# Side-chain requirements of an antibody interface with the RecA-dependent nuclease Ref

The site considered here on Ref (recombination enhancement, RecA-dependent nuclease) posed a problem of mixed chemistry. Its helices and loops placed aliphatic and aromatic side chains among carboxylates, histidines and exposed backbone, so a binder had to cover nonpolar surface while leaving polar groups with suitable partners.

Target sequence: MTKTEKELYGKIARLGCSLCRHLGYGETPCEIHHIRRFGGKRKNAEVIGLCPEHHRGNTGVHGLGRKGFEISYGIDEQTLLLQTMELLKL

Starting antibody Fv: VH: QVQLVQSGAEVKKPGSSVKVSCKASGYTTTLAQISWVRQAPGQGLEYLGYIYLPSGKANYNEKFKGRVTITADKSTSTAYMELSSLRSEDTAVYYCARWDPYFGGIPQRVVWGQGTMVTVSS VL: DVVMTQSPLSLPVTLGQPASISCRSSQSLQLPNGQPMLNWFQQRPGQSPRRLIYKVSNRDSGVPDRFSGSGSGTDFTLKISRVEAEDVGVYYCMQNVGIQYTFGQGTKLEIK

Predicted structure:
Amino acid sequence: MTKTEKELYGKIARLGCSLCRHLGYGETPCEIHHIRRFGGKRKNAEVIGLCPEHHRGNTGVHGLGRKGFEISYGIDEQTLLLQTMELLKL
Amino acid sequence: QVQLVQSGAEVKKPGSSVKVSCKASGYTTTLAQISWVRQAPGQGLEYLGYIYLPSGKANYNEKFKGRVTITADKSTSTAYMELSSLRSEDTAVYYCARWDPYFGGIPQRVVWGQGTMVTVSS
Amino acid sequence: DVVMTQSPLSLPVTLGQPASISCRSSQSLQLPNGQPMLNWFQQRPGQSPRRLIYKVSNRDSGVPDRFSGSGSGTDFTLKISRVEAEDVGVYYCMQNVGIQYTFGQGTKLEIK
């Protein structure tokens, strides 16, 4: 993990779960979620914060899958990423 | 004090298309969702679809899938709704609504445009 | 599609009296995380709609506290504790669960 990635992950941790924020729950402690893209590199700055429930739980992106997450919550990972980048001024 | 200003009224013939614009003015954010809703004369509200400004990702009411296209220009804070293959029953006032995301301490806001009358007649 | 059914569709009320509007959904409005996604909108004559209530019971900014929302599962209610002349208009419930949003038919509130 590079120094730049450590700094980014710290900023994301302070923002909290991006889905909880979208849904109006306020700031919820989060994990780093790497958004997968076809042919994409895992080390790119395509990361968002998701709390354990929304990340790894049955109601989260890993449990529901990428499409199920969007259909269920009305927002996709890419939109959450771009909102995150705007909030961090990146 | 965000305002949504929509394009002017239109009269269209059956089979044609209409494209309605919705421009945010005043204090703006690129984080919002823009949704489109219509109201036929004397009738209730009917949802058409939405777009997220950050990503351009759109989703549509299945009833209108194939006839409605929603797009956005983030740089001008403008969303567009295009409805094709118009019929007389598409005569309605078309509204856009902006759903700002929740930020800690600042409640989510929903702001509506003034509406655009689209009349479809021969 | 989730069908939203309002009752009554026409609601004449004496000024100063309470009013109550029911909204029923054909299925649960809860997200997978349990959050219910039910909104109430007001449309005054000749105006664009305005949101009053979101997530069942939360008043939007600037909405008077005489408006309240309640309910769970598939049954929801909007109440006005004391109707004022400015409350005339059509009230819609609306669900925004996932990607397919639907409105109720509307309830027209009038002063008798």

All structures were predicted, and every effect on binding was judged from a model's assessment of the interface rather than measured. The prefixes H: and L: mark the antibody's heavy and light chains, and target residues carry no prefix. Numbering is sequential along each chain. Each variant was made from and compared with the reference, the best design up to that point.

## 1. L:I99M

Computed binding was essentially unchanged by L:I99M in CDR-L3, and the starting design remained the reference. Methionine lay against the helical residues E70 and I71 just as isoleucine had, suggesting that this contact did not require a branched side chain.

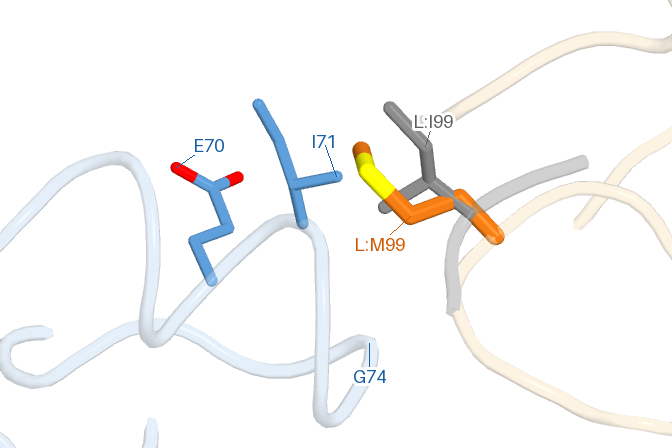
L:I99M beside E70, I71 and G74, with the old side chain in gray, the new one in orange and target residues in blue. The close-ups each come from a single predicted structure, whose polar contacts are dashed; only those that persist from model to model count as bonds in the text.

## 2. H:P54I

With H:P54I in CDR-H2, computed binding went up, and the variant became the reference. Proline had rested against L82 and Q83. Isoleucine kept both contacts and reached E86, a turn further along the helix, although H:T30 lost its hydrogen bond to that residue. The larger aliphatic side chain probably covered the helix face more fully.

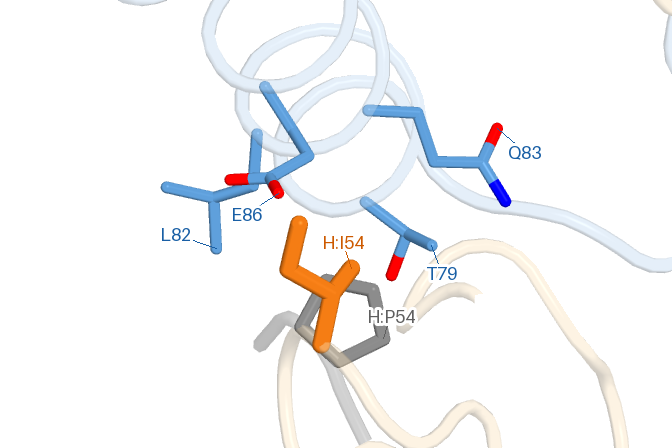
H:P54I with target residues T79, L82, Q83 and E86.

## 3. H:I54H

At the same position, H:I54H lowered computed binding, so isoleucine was retained. Histidine still met L82 and E86 but no longer Q83. A flat, polar ring appeared to fit this surface less well than an aliphatic group.

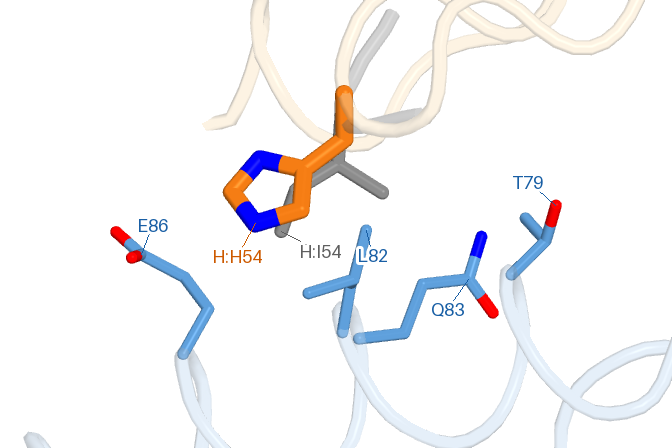
H:I54H alongside T79, L82, Q83 and E86.

## 4. H:P101Y

The CDR-H3 substitution H:P101Y left computed binding about level and was not kept. Proline had only grazed R21, whereas tyrosine settled against H22, and H:K57 gained a contact with D76. The added contacts brought no evident advantage.

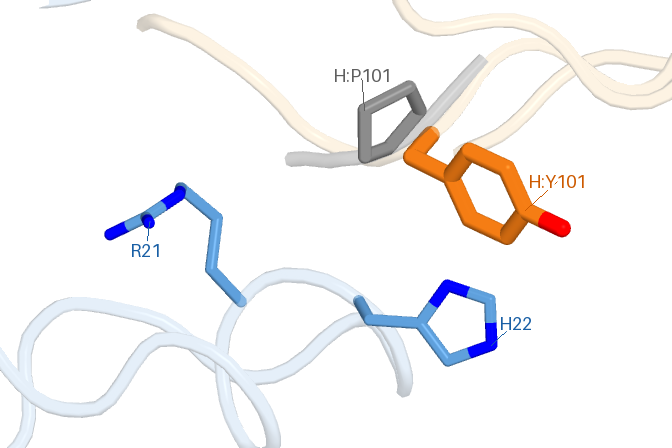
H:P101Y near R21 and H22.

## 5. H:F103Y

H:F103Y, also in CDR-H3, made no appreciable difference to computed binding, and the reference stood. Either ring leaned on L87, while elsewhere L:I99 picked up contact with E70. The shared ring presumably supplied the nonpolar interaction, with the hydroxyl simply tolerated.

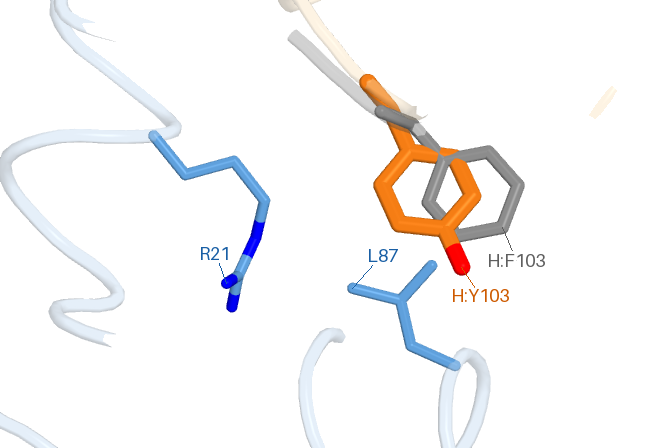
H:F103Y with R21 and L87 of the target.

## 6. L:I99F

Computed binding went down with L:I99F, which was discarded. Phenylalanine preserved the contact with I71, but H:I54 lost touch with Q83 and the hydrogen bond from H:N59 to E70 disappeared. Unlike flexible methionine, the rigid ring may have been accommodated only by shifting the wider interface.

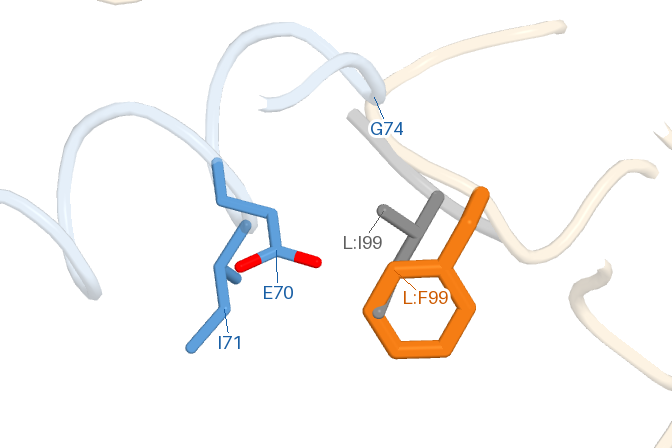
L:I99F next to E70, I71 and G74.

## 7. L:G98Y

L:G98Y in CDR-L3 sent computed binding sharply down, and glycine stayed. It had made glancing contact with I71, S72, Y73 and G74, yet the much larger tyrosine found no stable partner. Hydrogen bonds from H:N59 to E70 and from L:K55 to the L23 backbone were also lost. The likely explanation was that the ring had no room and displaced the antibody.

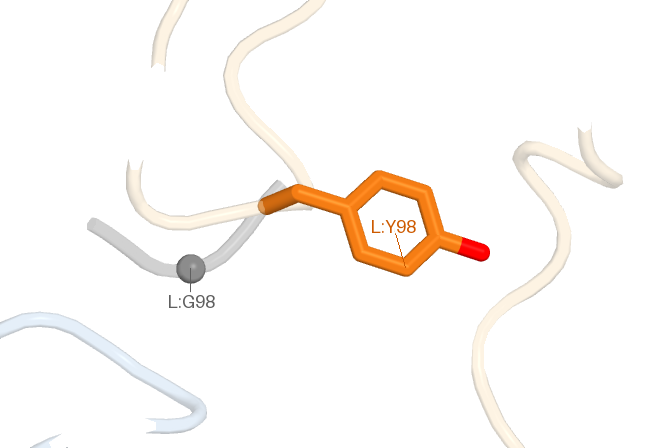
L:G98Y, with the old binder superimposed on the new pose and no target residue near enough to be drawn.

## 8. H:Y102M

After H:Y102M in CDR-H3, computed binding held steady, and the reference was unchanged. Tyrosine had touched G26. Methionine contacted both G24 and G26, its backbone formed a hydrogen bond with that of R21, and H:T30 regained its bond to E86. This glycine-rich loop seemed not to need an aromatic partner, though the contacts did not explain why the gains had no net effect.

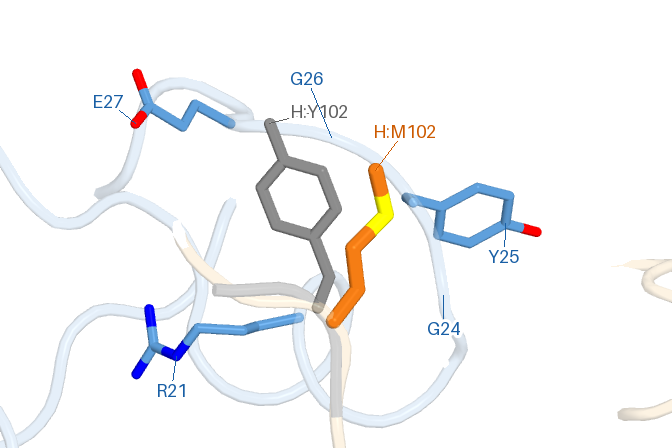
H:Y102M with R21, G24, Y25, G26 and E27.

## 9. L:I99R

Introducing a positive charge through L:I99R neither raised nor lowered computed binding appreciably, so it was not carried forward. Arginine kept the I71 contact and lay along E70, forming a salt bridge. However, it also approached the like charge of K67, and H:N59 lost its hydrogen bond to E70. These effects may have cancelled.

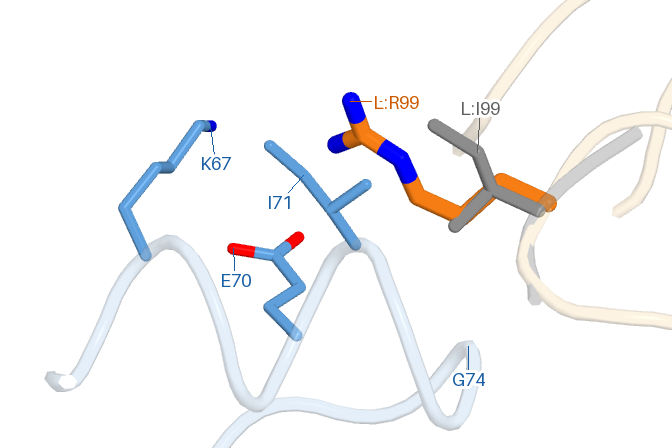
L:I99R among K67, E70, I71 and G74.

## 10. H:Y50F

Computed binding stayed much the same with H:Y50F in CDR-H2, and tyrosine was retained. Removing the hydroxyl abolished a hydrogen bond to the G74 backbone and left the ring only brushing that residue. L:I99 gained contact with G74, while the bond between H:N59 and E70 was lost. Neither hydrogen bond appeared indispensable.

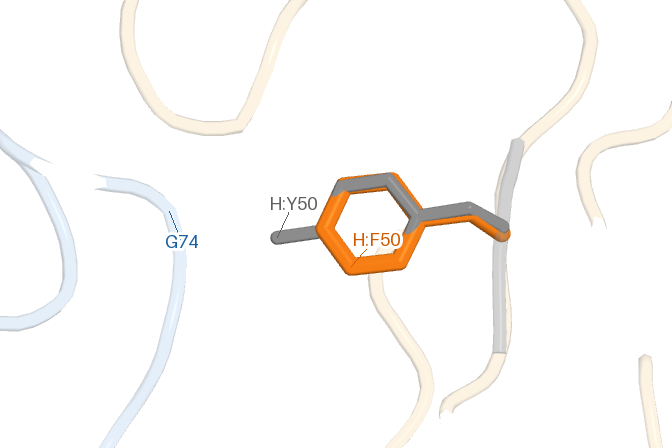
H:Y50F beside G74.

## 11. L:N33D

The CDR-L1 substitution L:N33D raised computed binding and joined H:P54I in a new reference. Asparagine had hydrogen-bonded to H54 and rested against Y73. Aspartate preserved both interactions, added a hydrogen bond to Y25, and made close contact with Y25 and E53. L:Q35 gave up its own hydrogen bond to Y25, while H:K57 gained contact with D76 and L:I99 with E70.

A carboxylate is a strong hydrogen-bond acceptor, and it plausibly suited the tyrosine and histidine donors better than an amide of similar size, despite the nearby negative charge of E53.

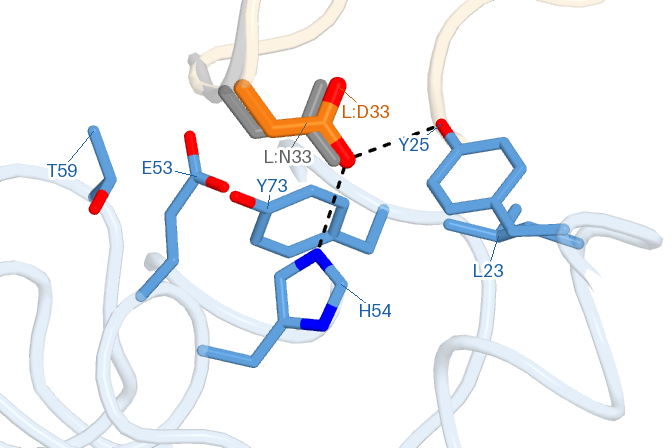
L:N33D with L23, Y25, E53, H54, T59 and Y73.

## 12. L:G98V

A large fall in computed binding followed L:G98V, which was rejected. Valine lost the light contacts that glycine made from I71 to G74 and formed no lasting ones. The H:N59 bond to E70 and the L:D33 contact with E53 also vanished. H:K57 exchanged its contact with D76 for a salt bridge, and H:Y102 gained a backbone hydrogen bond to R21, but these did not compensate. Since both valine and tyrosine were so costly, the position probably required glycine's small size or backbone freedom.

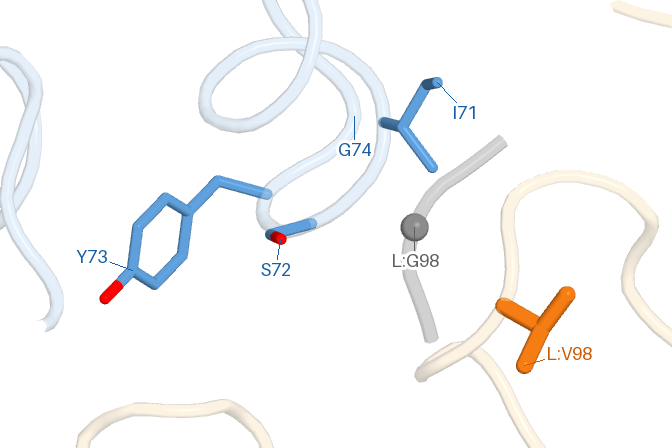
L:G98V alongside I71, S72, Y73 and G74.

## 13. H:N59H

H:N59H in CDR-H2 gave computed binding comparable to the reference and was not adopted. Histidine maintained the hydrogen bond to E70 and also lay against it, while L:I99 lost its E70 contact. One polar donor apparently stood in for another.

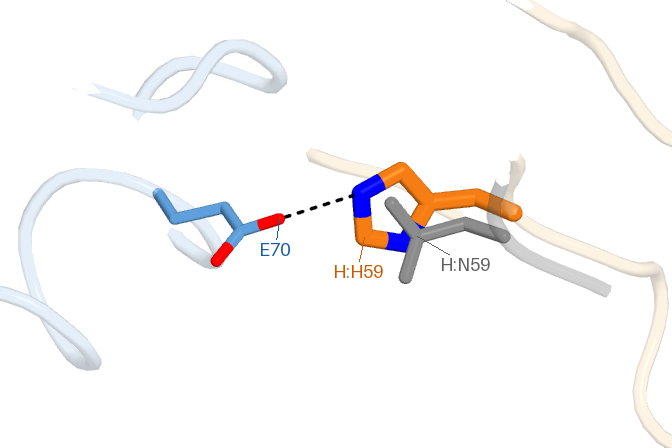
H:N59H next to E70.

## 14. L:I99V

Shortening the side chain by L:I99V had little effect on computed binding, and isoleucine remained. Its contacts with E70 and I71 gave way to marginal ones with E70, I71 and G74. Elsewhere, H:Y102 gained a backbone hydrogen bond to R21, L:P32 reached L64, and H:K57 parted from D76. Together with the methionine and arginine variants, this suggested that a snug fit here mattered little.

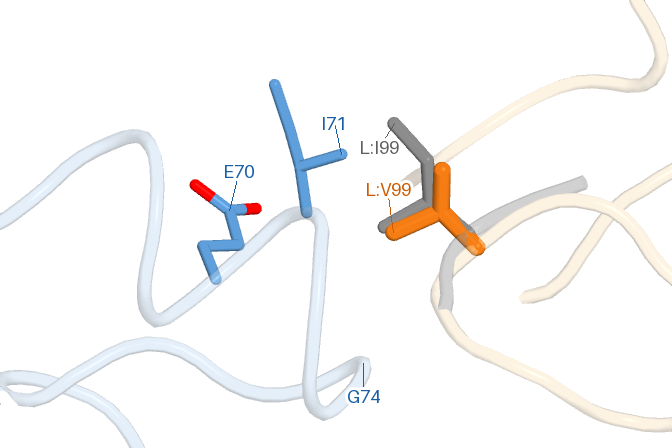
L:I99V with E70, I71 and G74.

## 15. H:I54M

Computed binding was maintained with H:I54M, leaving the reference in place. Methionine covered L82, Q83 and E86 as isoleucine had. H:P101 and the H:Y102 backbone engaged R21, L:P32 met L64, and H:K57 lost contact with D76. The result supported the inference that nonpolar coverage of this helix face, incomplete with proline or histidine, mattered more than branching.

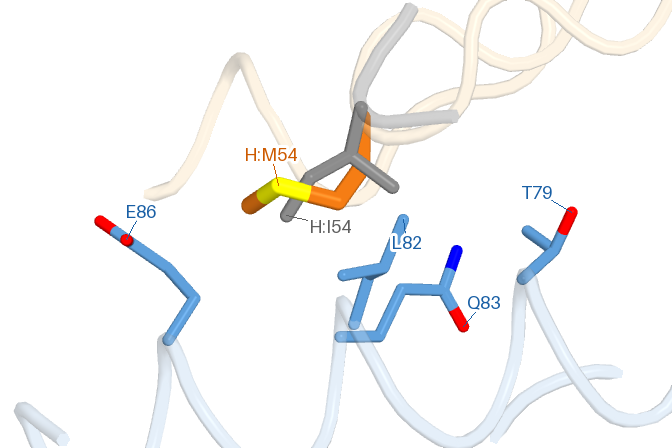
H:I54M beside T79, L82, Q83 and E86.

## 16. H:Q108F

H:Q108F in CDR-H3 produced no clear shift in computed binding and was not retained. Glutamine's hydrogen bond to the H22 backbone was replaced by ring contacts with L23 and G24. New contacts also linked L:P32 to L64, L:D33 to H54 and L:K55 to Y25, while that between H:K57 and D76 was lost. Nonpolar contact seemed to offset the missing polar interaction.

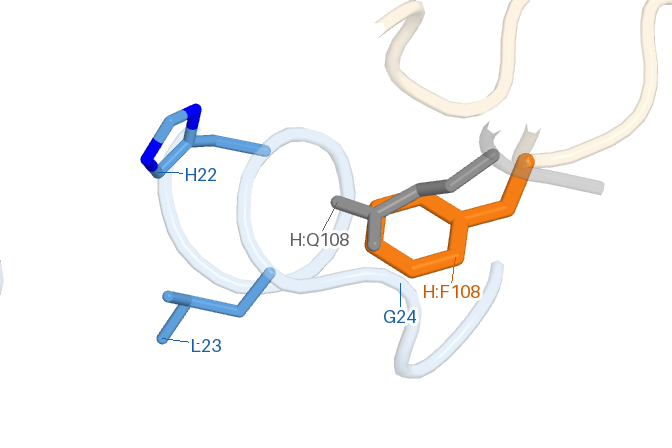
H:Q108F near H22, L23 and G24.

## The resulting design and the requirements of the site

The best design was variant 11, which carried H:P54I and L:N33D. Its computed binding was far above that of the starting Fv.

Final sequence: VH: QVQLVQSGAEVKKPGSSVKVSCKASGYTTTLAQISWVRQAPGQGLEYLGYIYLISGKANYNEKFKGRVTITADKSTSTAYMELSSLRSEDTAVYYCARWDPYFGGIPQRVVWGQGTMVTVSS VL: DVVMTQSPLSLPVTLGQPASISCRSSQSLQLPDGQPMLNWFQQRPGQSPRRLIYKVSNRDSGVPDRFSGSGSGTDFTLKISRVEAEDVGVYYCMQNVGIQYTFGQGTKLEIK

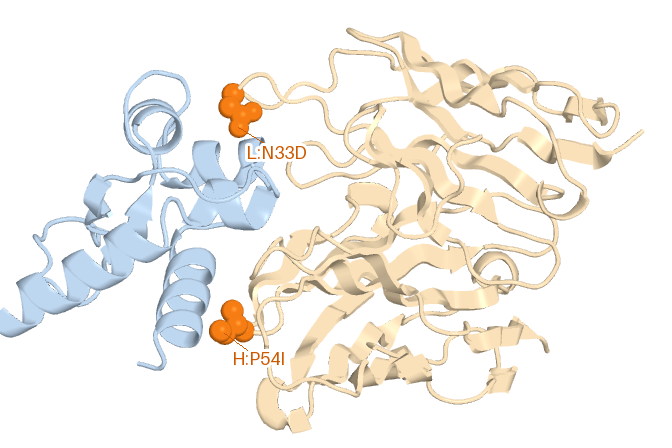
The whole final complex, with the target in pale blue, the binder in pale orange and the side chains that differ from the start as orange spheres.

The predictions favored a sizeable nonpolar, nonaromatic side chain at H:54, either isoleucine or methionine, spanning L82, Q83 and E86. They also favored aspartate at L:33 as a partner for Y25 and H54, and glycine at L:98, where the antibody passed close to the segment from I71 to G74.

Around these positions, H:Y52 engaged H22, G74, I75 and T79, H:S55 hydrogen-bonded to T79, and H:K57 formed a salt bridge with E70. H:L31 lay against Q83 and L87, while L:L31 and L:P32 contacted Y73. These residues were not varied, so their importance rested on the modelled structure alone.

The substitutions examined at H:50, H:59, H:101, H:102, H:103 and H:108 were tolerated without benefit, as were methionine, arginine and valine at L:99. Extra contacts alone were therefore a poor guide to computed binding. The predictions argued against histidine or proline at H:54, phenylalanine at L:99 and, most strongly, added bulk at L:98.